The binder covered a patch of strands and loops on a cupin domain-containing protein from Streptomyces, a surface that combined hydrophobic side chains, a cluster of acidic residues and the C-terminal tail. All complexes described here were modeled, and the binding outcomes were predicted from them rather than measured.

Target sequence: MLPGFSVTSAHDVQATTLNGGLITVKTIKEATPQDPSVIQEYFMAPGADAGEDPHHEVEILYILEGDFHDGEQVWPAGSVISGQPGSVHYPSSASGCRFLAVFPNGMGEAA

The starting minibinder, 91 residues long: EKLFSKKKIKYSKKEKRRIARELKKIKKRVLKKYKDELSEEDYKILDRNMRKVIRAIKNGRPNGGNFMALRMPTPKKRKVMAEFVNEIEKE

Here is the predicted structure of the unmutated complex.
Amino acid sequence: MLPGFSVTSAHDVQATTLNGGLITVKTIKEATPQDPSVIQEYFMAPGADAGEDPHHEVEILYILEGDFHDGEQVWPAGSVISGQPGSVHYPSSASGCRFLAVFPNGMGEAA
Amino acid sequence: EKLFSKKKIKYSKKEKRRIARELKKIKKRVLKKYKDELSEEDYKILDRNMRKVIRAIKNGRPNGGNFMALRMPTPKKRKVMAEFVNEIEKE
């Protein structure tokens, strides 16, 4: 491993499931003291509905596969969605999707 | 799914109290299950965030707990919080 580098394979990460099993999430980059960023990989099965998602930190989504519905319109694979603090969306997917959620400044306080 | 609204549910004051009472039972059950595995600090953090989820649900917010579970700072806390949210969904 090159000095200063670390690697995590998504294949090695334990998933968290929600929404009756329709939402599966792997946190593939955890926050550290030196690097507060977090990366999660989301899989939403057809019919998944995460509900209201208010943002307290910047969140950047990259839609890898399928269609992501934000509560108002659908964004296809290849879309990059930038959410500023104070914004809200309502993620769902009728057809299913897979995306990355990147939190450059971390996910905010959970205390 | 009865306790997770998709949107725009306005509960009466009486219904809010009933929902809070039922969800608090779930919170106590989950926290008790993991008590011996949790530091005192982690227990307090989980308890506080579970109360936030209960408040969101009784105020008609759809699936507000899903993202709160996913945003817990450690894998252990995410696991416990996800179990809480999934138990609510069964009820």
């Amino acid at each position: 491993m090159l000095p200063g580098f670390s690697v995590t394979s998504a294949h090695d990460v334990q998933a968290t499931t929600l929404n009756g099993g329709l939402i599966t999430v792997k946190t593939i980059k955890e926050a550290t003291p030196q690097d507060p960023s977090v990366i999660q990989e989301y899989f939403m099965a057809p019919g998944a509905d995460a509900g209201e998602d208010p943002h307290h930190e910047v969140e950047i989504l990259y839609i890898l596969e399928g269609d992501f519905h934000d509560g108002e319109q659908v964004w296809p694979a290849g879309s990059v969605i930038s959410g500023q603090p104070g914004s809200v969306h309502y993620p769902s997917s009728a057809s299913g999707c897979r995306f990355l959620a990147v939190f450059p400044n971390g996910m905010g306080e959970a205390a | 799914e009865k306790l997770f609204s998709k949107k725009k549910i306005k509960y009466s004051k009486k219904e809010k109290r009933r929902i809070a009472r039922e969800l608090k039972k779930i919170k106590k059950r989950v926290l008790k299950k993991y008590k011996d595995e949790l530091s005192e600090e982690d227990y307090k953090i989980l308890d506080r965030n579970m109360r936030k989820v209960i408040r969101a649900i009784k105020n008609g917010r759809p699936n507000g707990g899903n993202f709160m579970a996913l945003r817990m700072p450690t894998p252990k806390k995410r696991k416990v919080m996800a179990e809480f949210v999934n138990e609510i969904e069964k009820e």

Helix 3 of the binder lay at the center of the interface, setting N66, F67 and L70 against target residues that included L18, V25, Y42 and P91, while its R71 paired with target D53. Helix 2 met the target's tail, and helix 4 ran along target T17 to G20 and reached E30.

The first design carried N66->Y and R71->Q in helix 3 and A82->P in helix 4; binding dropped sharply, per the model. Binder N66 had packed against target L18, and R71 had formed the salt bridge to target D53. No reliable complex emerged, so the cause could only be inferred: glutamine removed a charge, tyrosine added bulk, and proline may have distorted its helix.

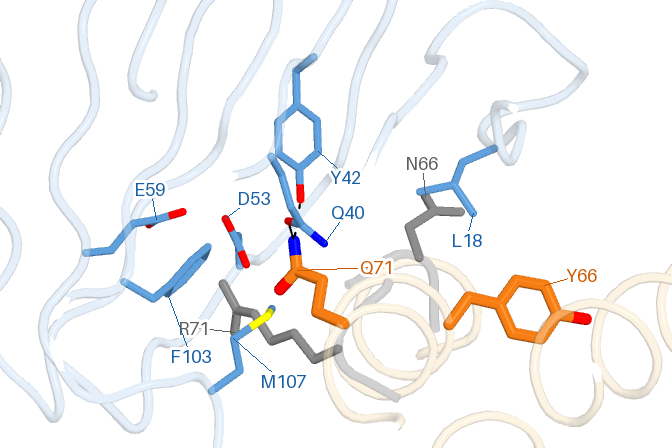
R71->Q and N66->Y near target L18, D53 and E59, with old side chains gray, new ones orange and target residues blue. Only one of the repeated predictions is pictured each time, with dashes for its possible hydrogen bonds; the discussion ignores those that don't recur across predictions.

The variant with R71->K and, in the following loop, P73->R kept about the same predicted affinity. Lysine preserved the salt bridge to target D53 and added target contacts: a second bridge to E59, a hydrogen bond to H55 and packing against F103. Binder R73 reached target E109. These extra contacts brought no clear benefit, and the starting design was retained.

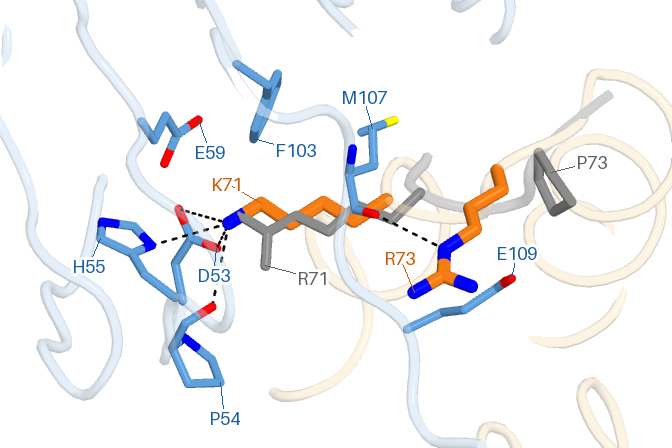
R71->K and P73->R with target D53, H55, E59, F103 and E109.

Predicted affinity after P62->L, N63->Y and N86->W was greatly reduced. Binder N63, beside P62 in the loop before helix 3, had hydrogen-bonded to the backbone of target D49, and N86 in helix 4 to that of target T17. The variant could not be placed with confidence, perhaps because large rings fitted poorly where small amides had approached the main chain.

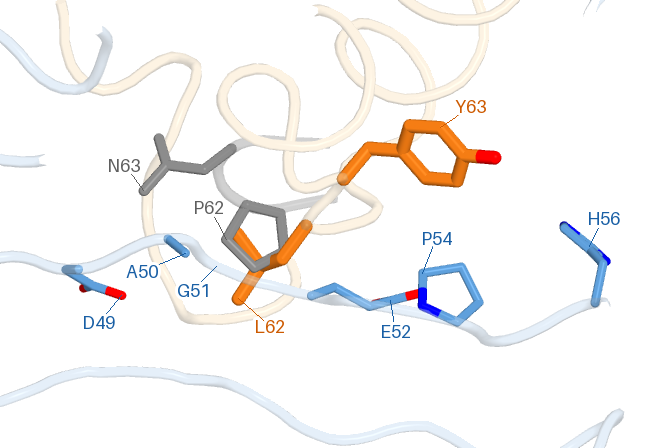
N63->Y and P62->L beside target D49, A50, G51 and E52.

In helix 4, R78->T and A82->Q made for a much worse predicted binder. R78 had lain against target T27 and paired with target E30, whereas A82 had only grazed the target's T16 to L18. Threonine could not supply that salt bridge, and glutamine may have crowded the strand, although the new contacts were uncertain.

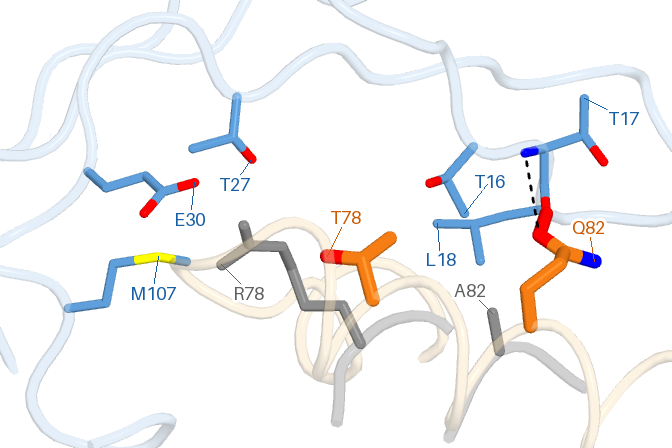
A82->Q and R78->T near target T16, L18, T27 and E30.

With R48->L in helix 2 and R61->A in the loop after it, modeled binding fell. Binder R48 had hydrogen-bonded to the backbone of target A111, and R61 had paired with target E52. No dependable arrangement was found, and losing two positive charges plausibly weakened attraction to this acidic surface.

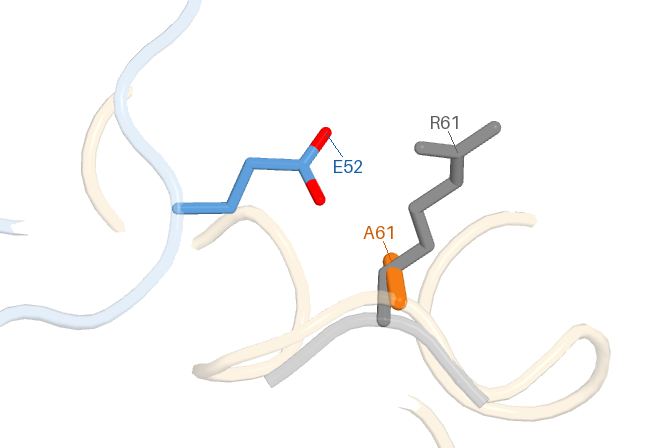
R61->A opposite target E52.

The P62->T and F67->Y variant roughly kept its computed affinity and was not carried forward. Binder F67 had rested on target A50, E52, D53 and P91, but tyrosine only brushed D53, and threonine lost proline's slight touch on the same target loop. The contacts did not explain why so much lost packing cost so little.

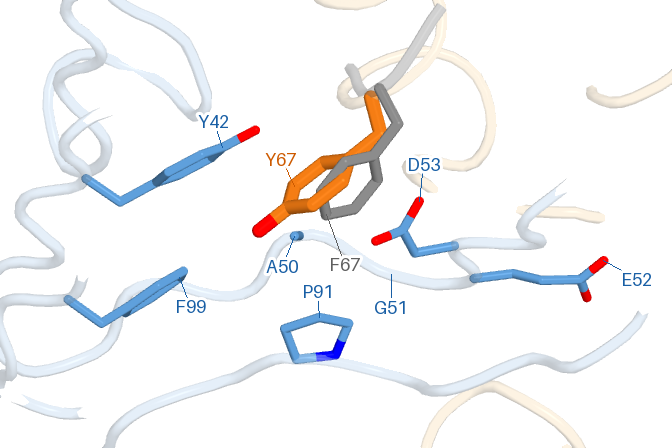
F67->Y among target Y42, A50, E52, D53 and P91.

Expected affinity after N49->H, L70->M and R78->K was reduced. Binder L70 had nestled among target T16, L18, V25 and Y42, while N49 in helix 2 had bonded to the backbone of target A110. Methionine remained hydrophobic and lysine remained positive, yet the binder's position became uncertain, suggesting that shape or reach mattered in at least one of the three places.

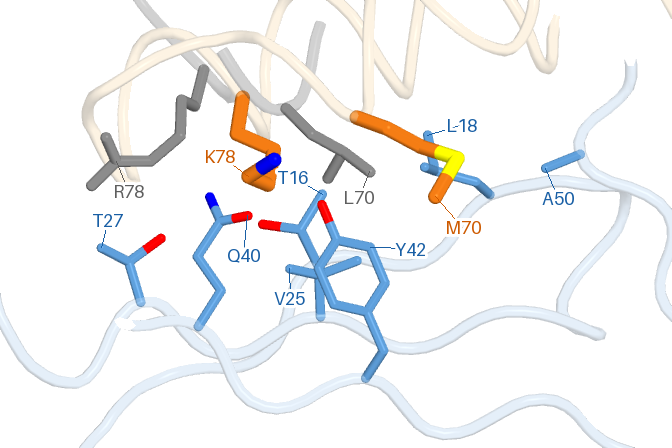
L70->M and R78->K with target L18, V25, T27 and Y42.

Together, L70->I and A82->W made for a worse binder in the prediction, with no trustworthy complex. Both positions had faced the target strand bearing T16 and L18. Isoleucine branches close to the backbone and tryptophan is far larger than alanine, so either could have held the binder away from it.

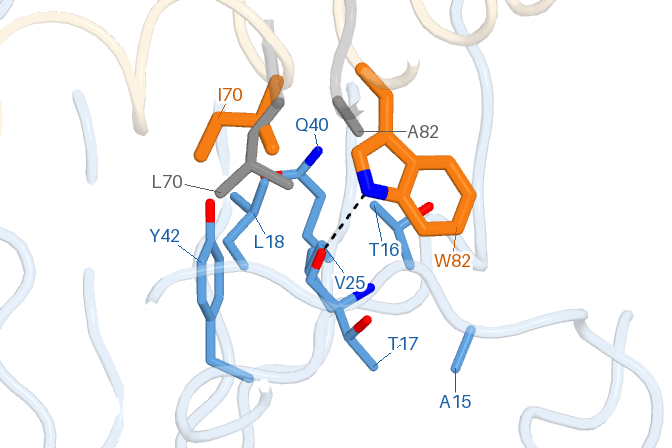
L70->I and A82->W near target T16, L18, V25 and Y42.

The next design combined N49->Y and K52->F in helix 2 with N63->R; modeled binding held steady. The two rings packed along the target's tail, from E109 to A111, and arginine kept the backbone hydrogen bond to target D49 while adding a salt bridge. Binder N66 lost its packing with target L18, however, and E89 its bond to target G20, possibly offsetting the gains. The starting sequence remained the best design so far.

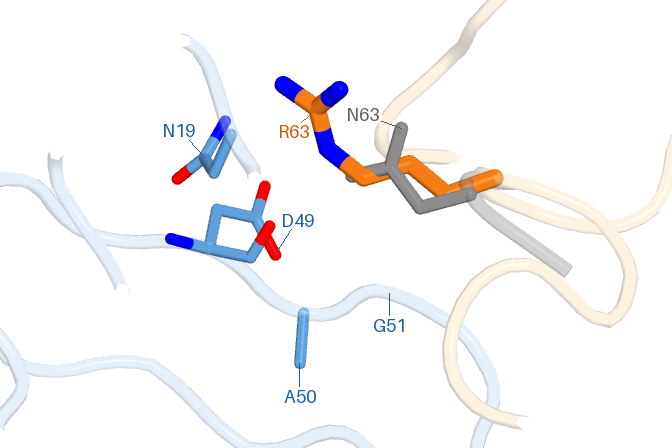
N63->R beside target N19, D49, A50 and G51.

The P75->V and A82->F variant lost predicted affinity. Both original helix 4 residues had made only glancing contact, P75 with target E30 and A82 with target T16 to L18. The new complex was too uncertain to read, but phenylalanine may have lacked room, or the proline may have helped to start the helix.

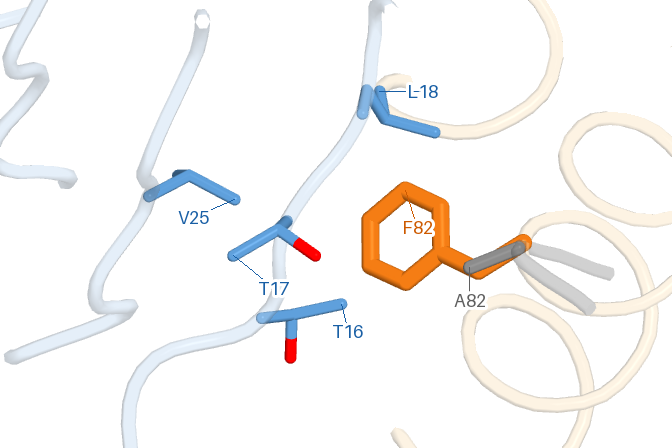
A82->F facing target T16, T17, L18 and V25.

Computed affinity after N63->D and N86->H was lower. The two asparagines had bonded to the target backbone at D49 and T17, and their replacements could not be located reliably. Aspartate lacks an amide to donate a hydrogen bond and might have been repelled by target D49, though histidine could also have contributed.

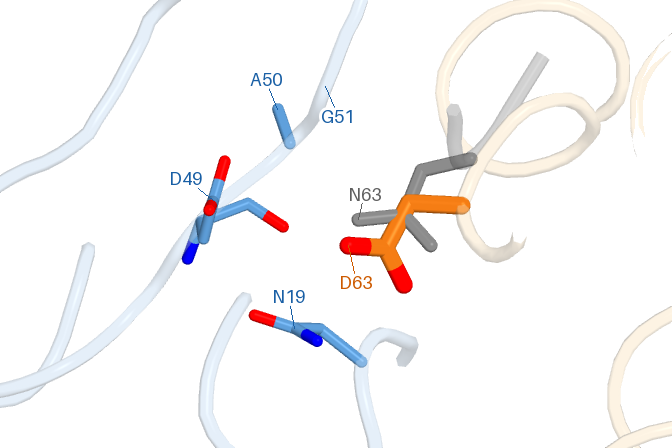
N63->D near target N19, D49, A50 and G51.

Against the target, I45->V, R71->L and E89->V made for a poorer predicted binder. I45 in helix 2 had scarcely met the target's tail, but R71 had paired with target D53, and E89 in helix 4 had hydrogen-bonded to target N19 and G20. Hydrocarbon side chains can do neither, which probably explained why no convincing complex formed.

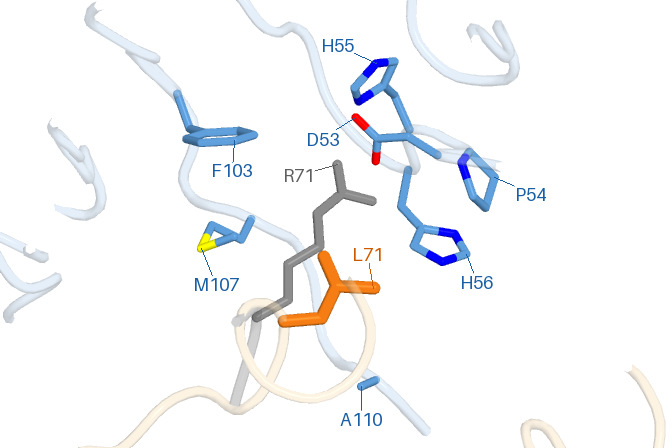
R71->L among target D53, P54, F103 and M107.

When L70->Y and A82->I were tried, binding dropped in the model and the binder had no well-defined placement. Both mutations enlarged residues facing target T16 and L18, where leucine had already been in contact and alanine nearly so. Crowding was again a reasonable inference.

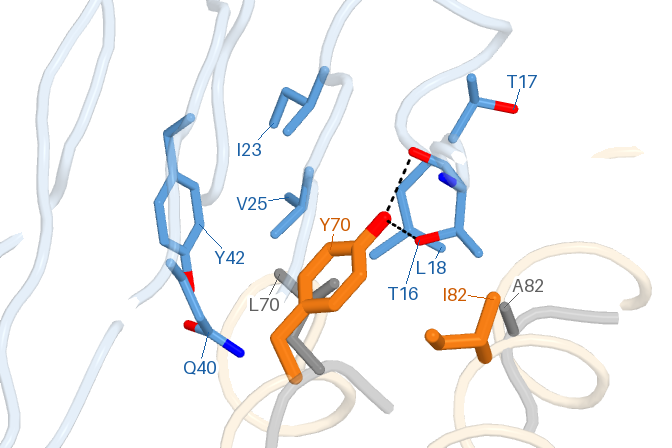
L70->Y and A82->I with target T16, L18, V25 and Y42.

The N49->L, N66->Y and A82->W variant lost computed affinity. The binder's asparagines had hydrogen-bonded to the target backbone at A110 and A50. Leucine's side chain could not make such a bond, and both new rings would have needed space near target L18. Without a credible complex, these possibilities could not be separated.

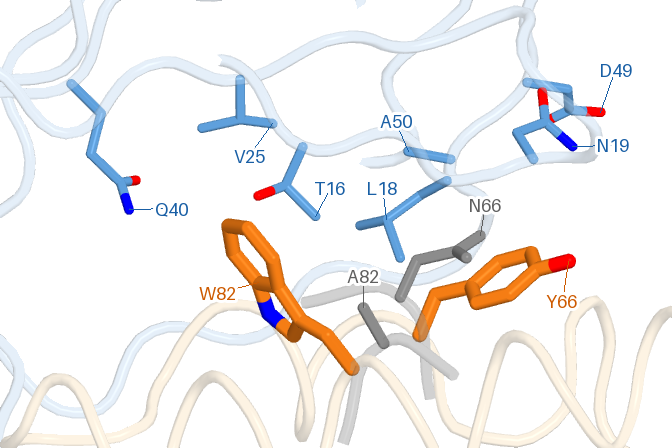
N66->Y and A82->W near target T16, L18, N19 and A50.

Predicted affinity after L70->A, R71->K and P73->R was greatly improved, and this became the best design so far. Alanine gave up leucine's contacts with target T16 and L18 but kept those with V25 and Y42, along with the backbone's hydrogen bond to target Q40. Binder K71 bridged target D53 and E59 and lay against F103 and M107, while R73 engaged target M107 and A111. Binder N66 gained contacts with target N19 and A50, although helix 4 loosened slightly at target L18 and N19.

The earlier design with only R71->K and P73->R had changed little, so L70->A made the difference in their company. A smaller side chain may have let helix 3 settle more favorably, consistent with the losses in designs carrying methionine, isoleucine or tyrosine there. Whether alanine would have helped alone was not tested, and all three mutations were carried forward.

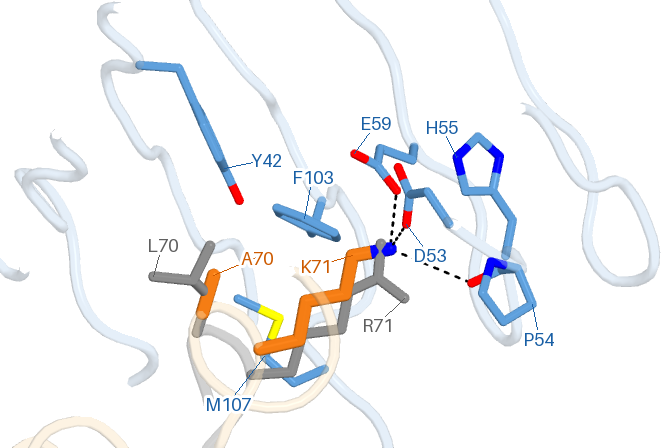
R71->K and L70->A with target Y42, D53, E59, F103 and M107.

On this new background, R78->P and N86->L made for a much worse predicted binder. R78 had still paired with target E30, and N86 had still bonded to the backbone of target T17. Neither new side chain could do the same, and proline may also have disrupted helix 4; the model gave no clear bound arrangement.

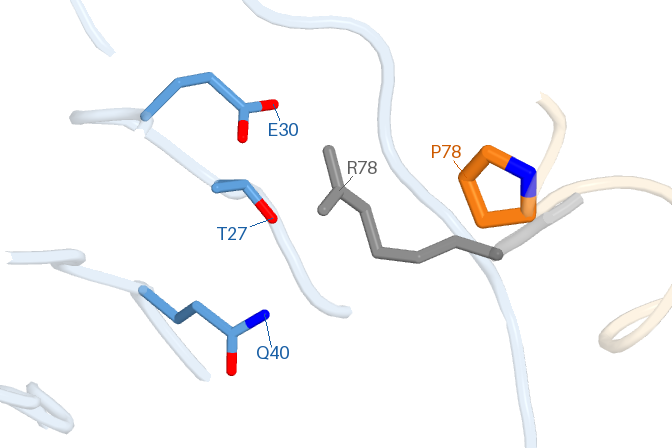
R78->P near target T27, E30 and Q40.

Another design introduced F4->S in the N-terminal loop and K24->R in helix 1; modeled binding rose, and both were kept in the new best design so far. Neither original residue had made steady contact with the target, nor did R24. Binder S4 lightly touched target D49, H69 and G71, and its neighbor S5 gained a hydrogen bond to target D49. Removing the bulky ring may have let the loop approach, but the two mutations were not tested separately.

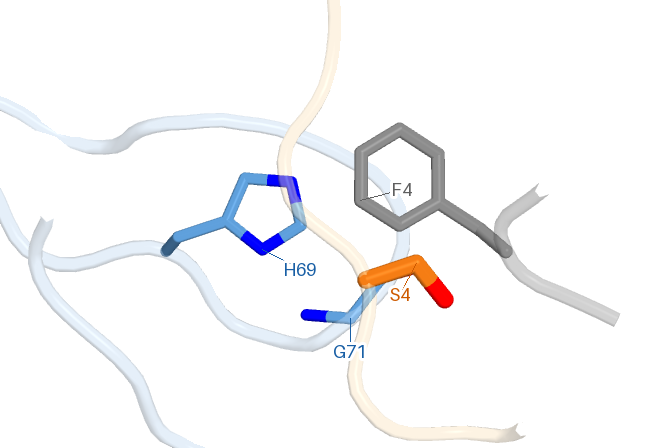
F4->S beside target H69 and G71.

The S5->E, F67->Y and K77->R variant lost predicted affinity relative to that design. Binder Y67 retained phenylalanine's packing and extended it to target G51 and E52, and R77 in helix 4 kept lysine's bond to the backbone of target A111. Glutamate, however, lost serine's hydrogen bond to target D49, and binder K6 lost a salt bridge to target E72. Repulsion between the new acid and target D49 was a plausible cause, especially as F67->Y had appeared earlier in a design with no clear loss.

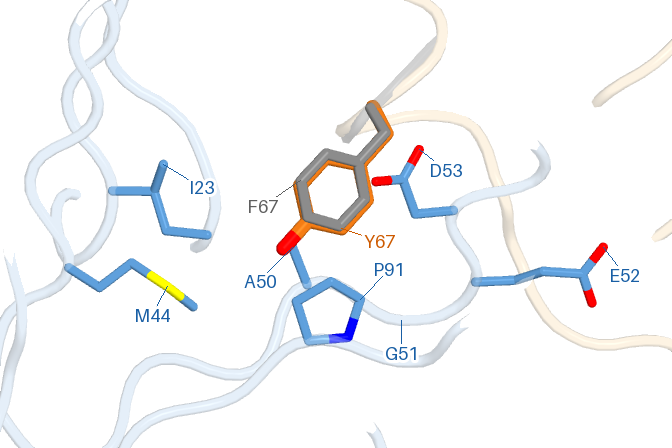
F67->Y among target A50, G51, E52, D53 and P91.

The best design overall carried F4->S, K24->R, L70->A, R71->K and P73->R, and was predicted to bind far better than the start, with a confidently modeled interface.

Final sequence: EKLSSKKKIKYSKKEKRRIARELRKIKKRVLKKYKDELSEEDYKILDRNMRKVIRAIKNGRPNGGNFMAAKMRTPKKRKVMAEFVNEIEKE

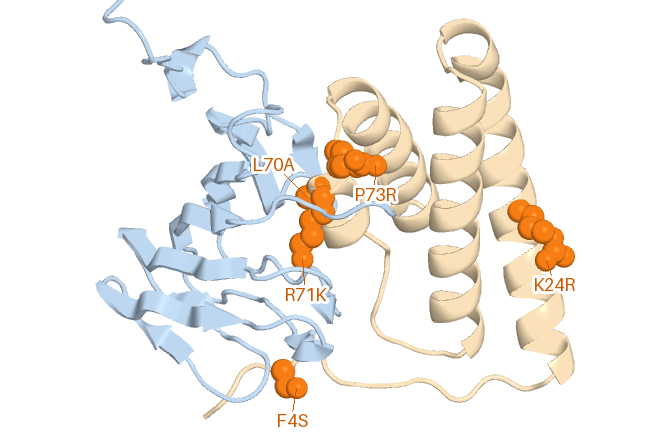
The final complex, with the target pale blue, the binder pale orange and side chains that differ from the start as orange spheres.

The predictions favored a binder centered on helix 3, with N66 hydrogen-bonding to the target backbone, an aromatic ring at position 67, a small alanine at 70 over target V25 and Y42, and a lysine at 71 reaching target D53 and E59. Around this core, binder K6, R61 and R78 supplied positive partners for target E72, E52 and E30, respectively, while R48, N49, R73 and K77 held the target's tail. Polar side chains completed the edges, with binder S5 bonding to target D49, and N86 and E89 to the target segment from T17 to G20.

The predictions disfavored designs that removed the interface's positive charges, placed acids near target D49, put proline at binder position 78 or 82, or replaced N66 or N86 with bulkier residues. Every design that enlarged binder A82 also fared worse. Because these mutations came in groups, each warning remained an inference, but together they pointed to small side chains facing the target's strands and positive ones facing its acidic residues.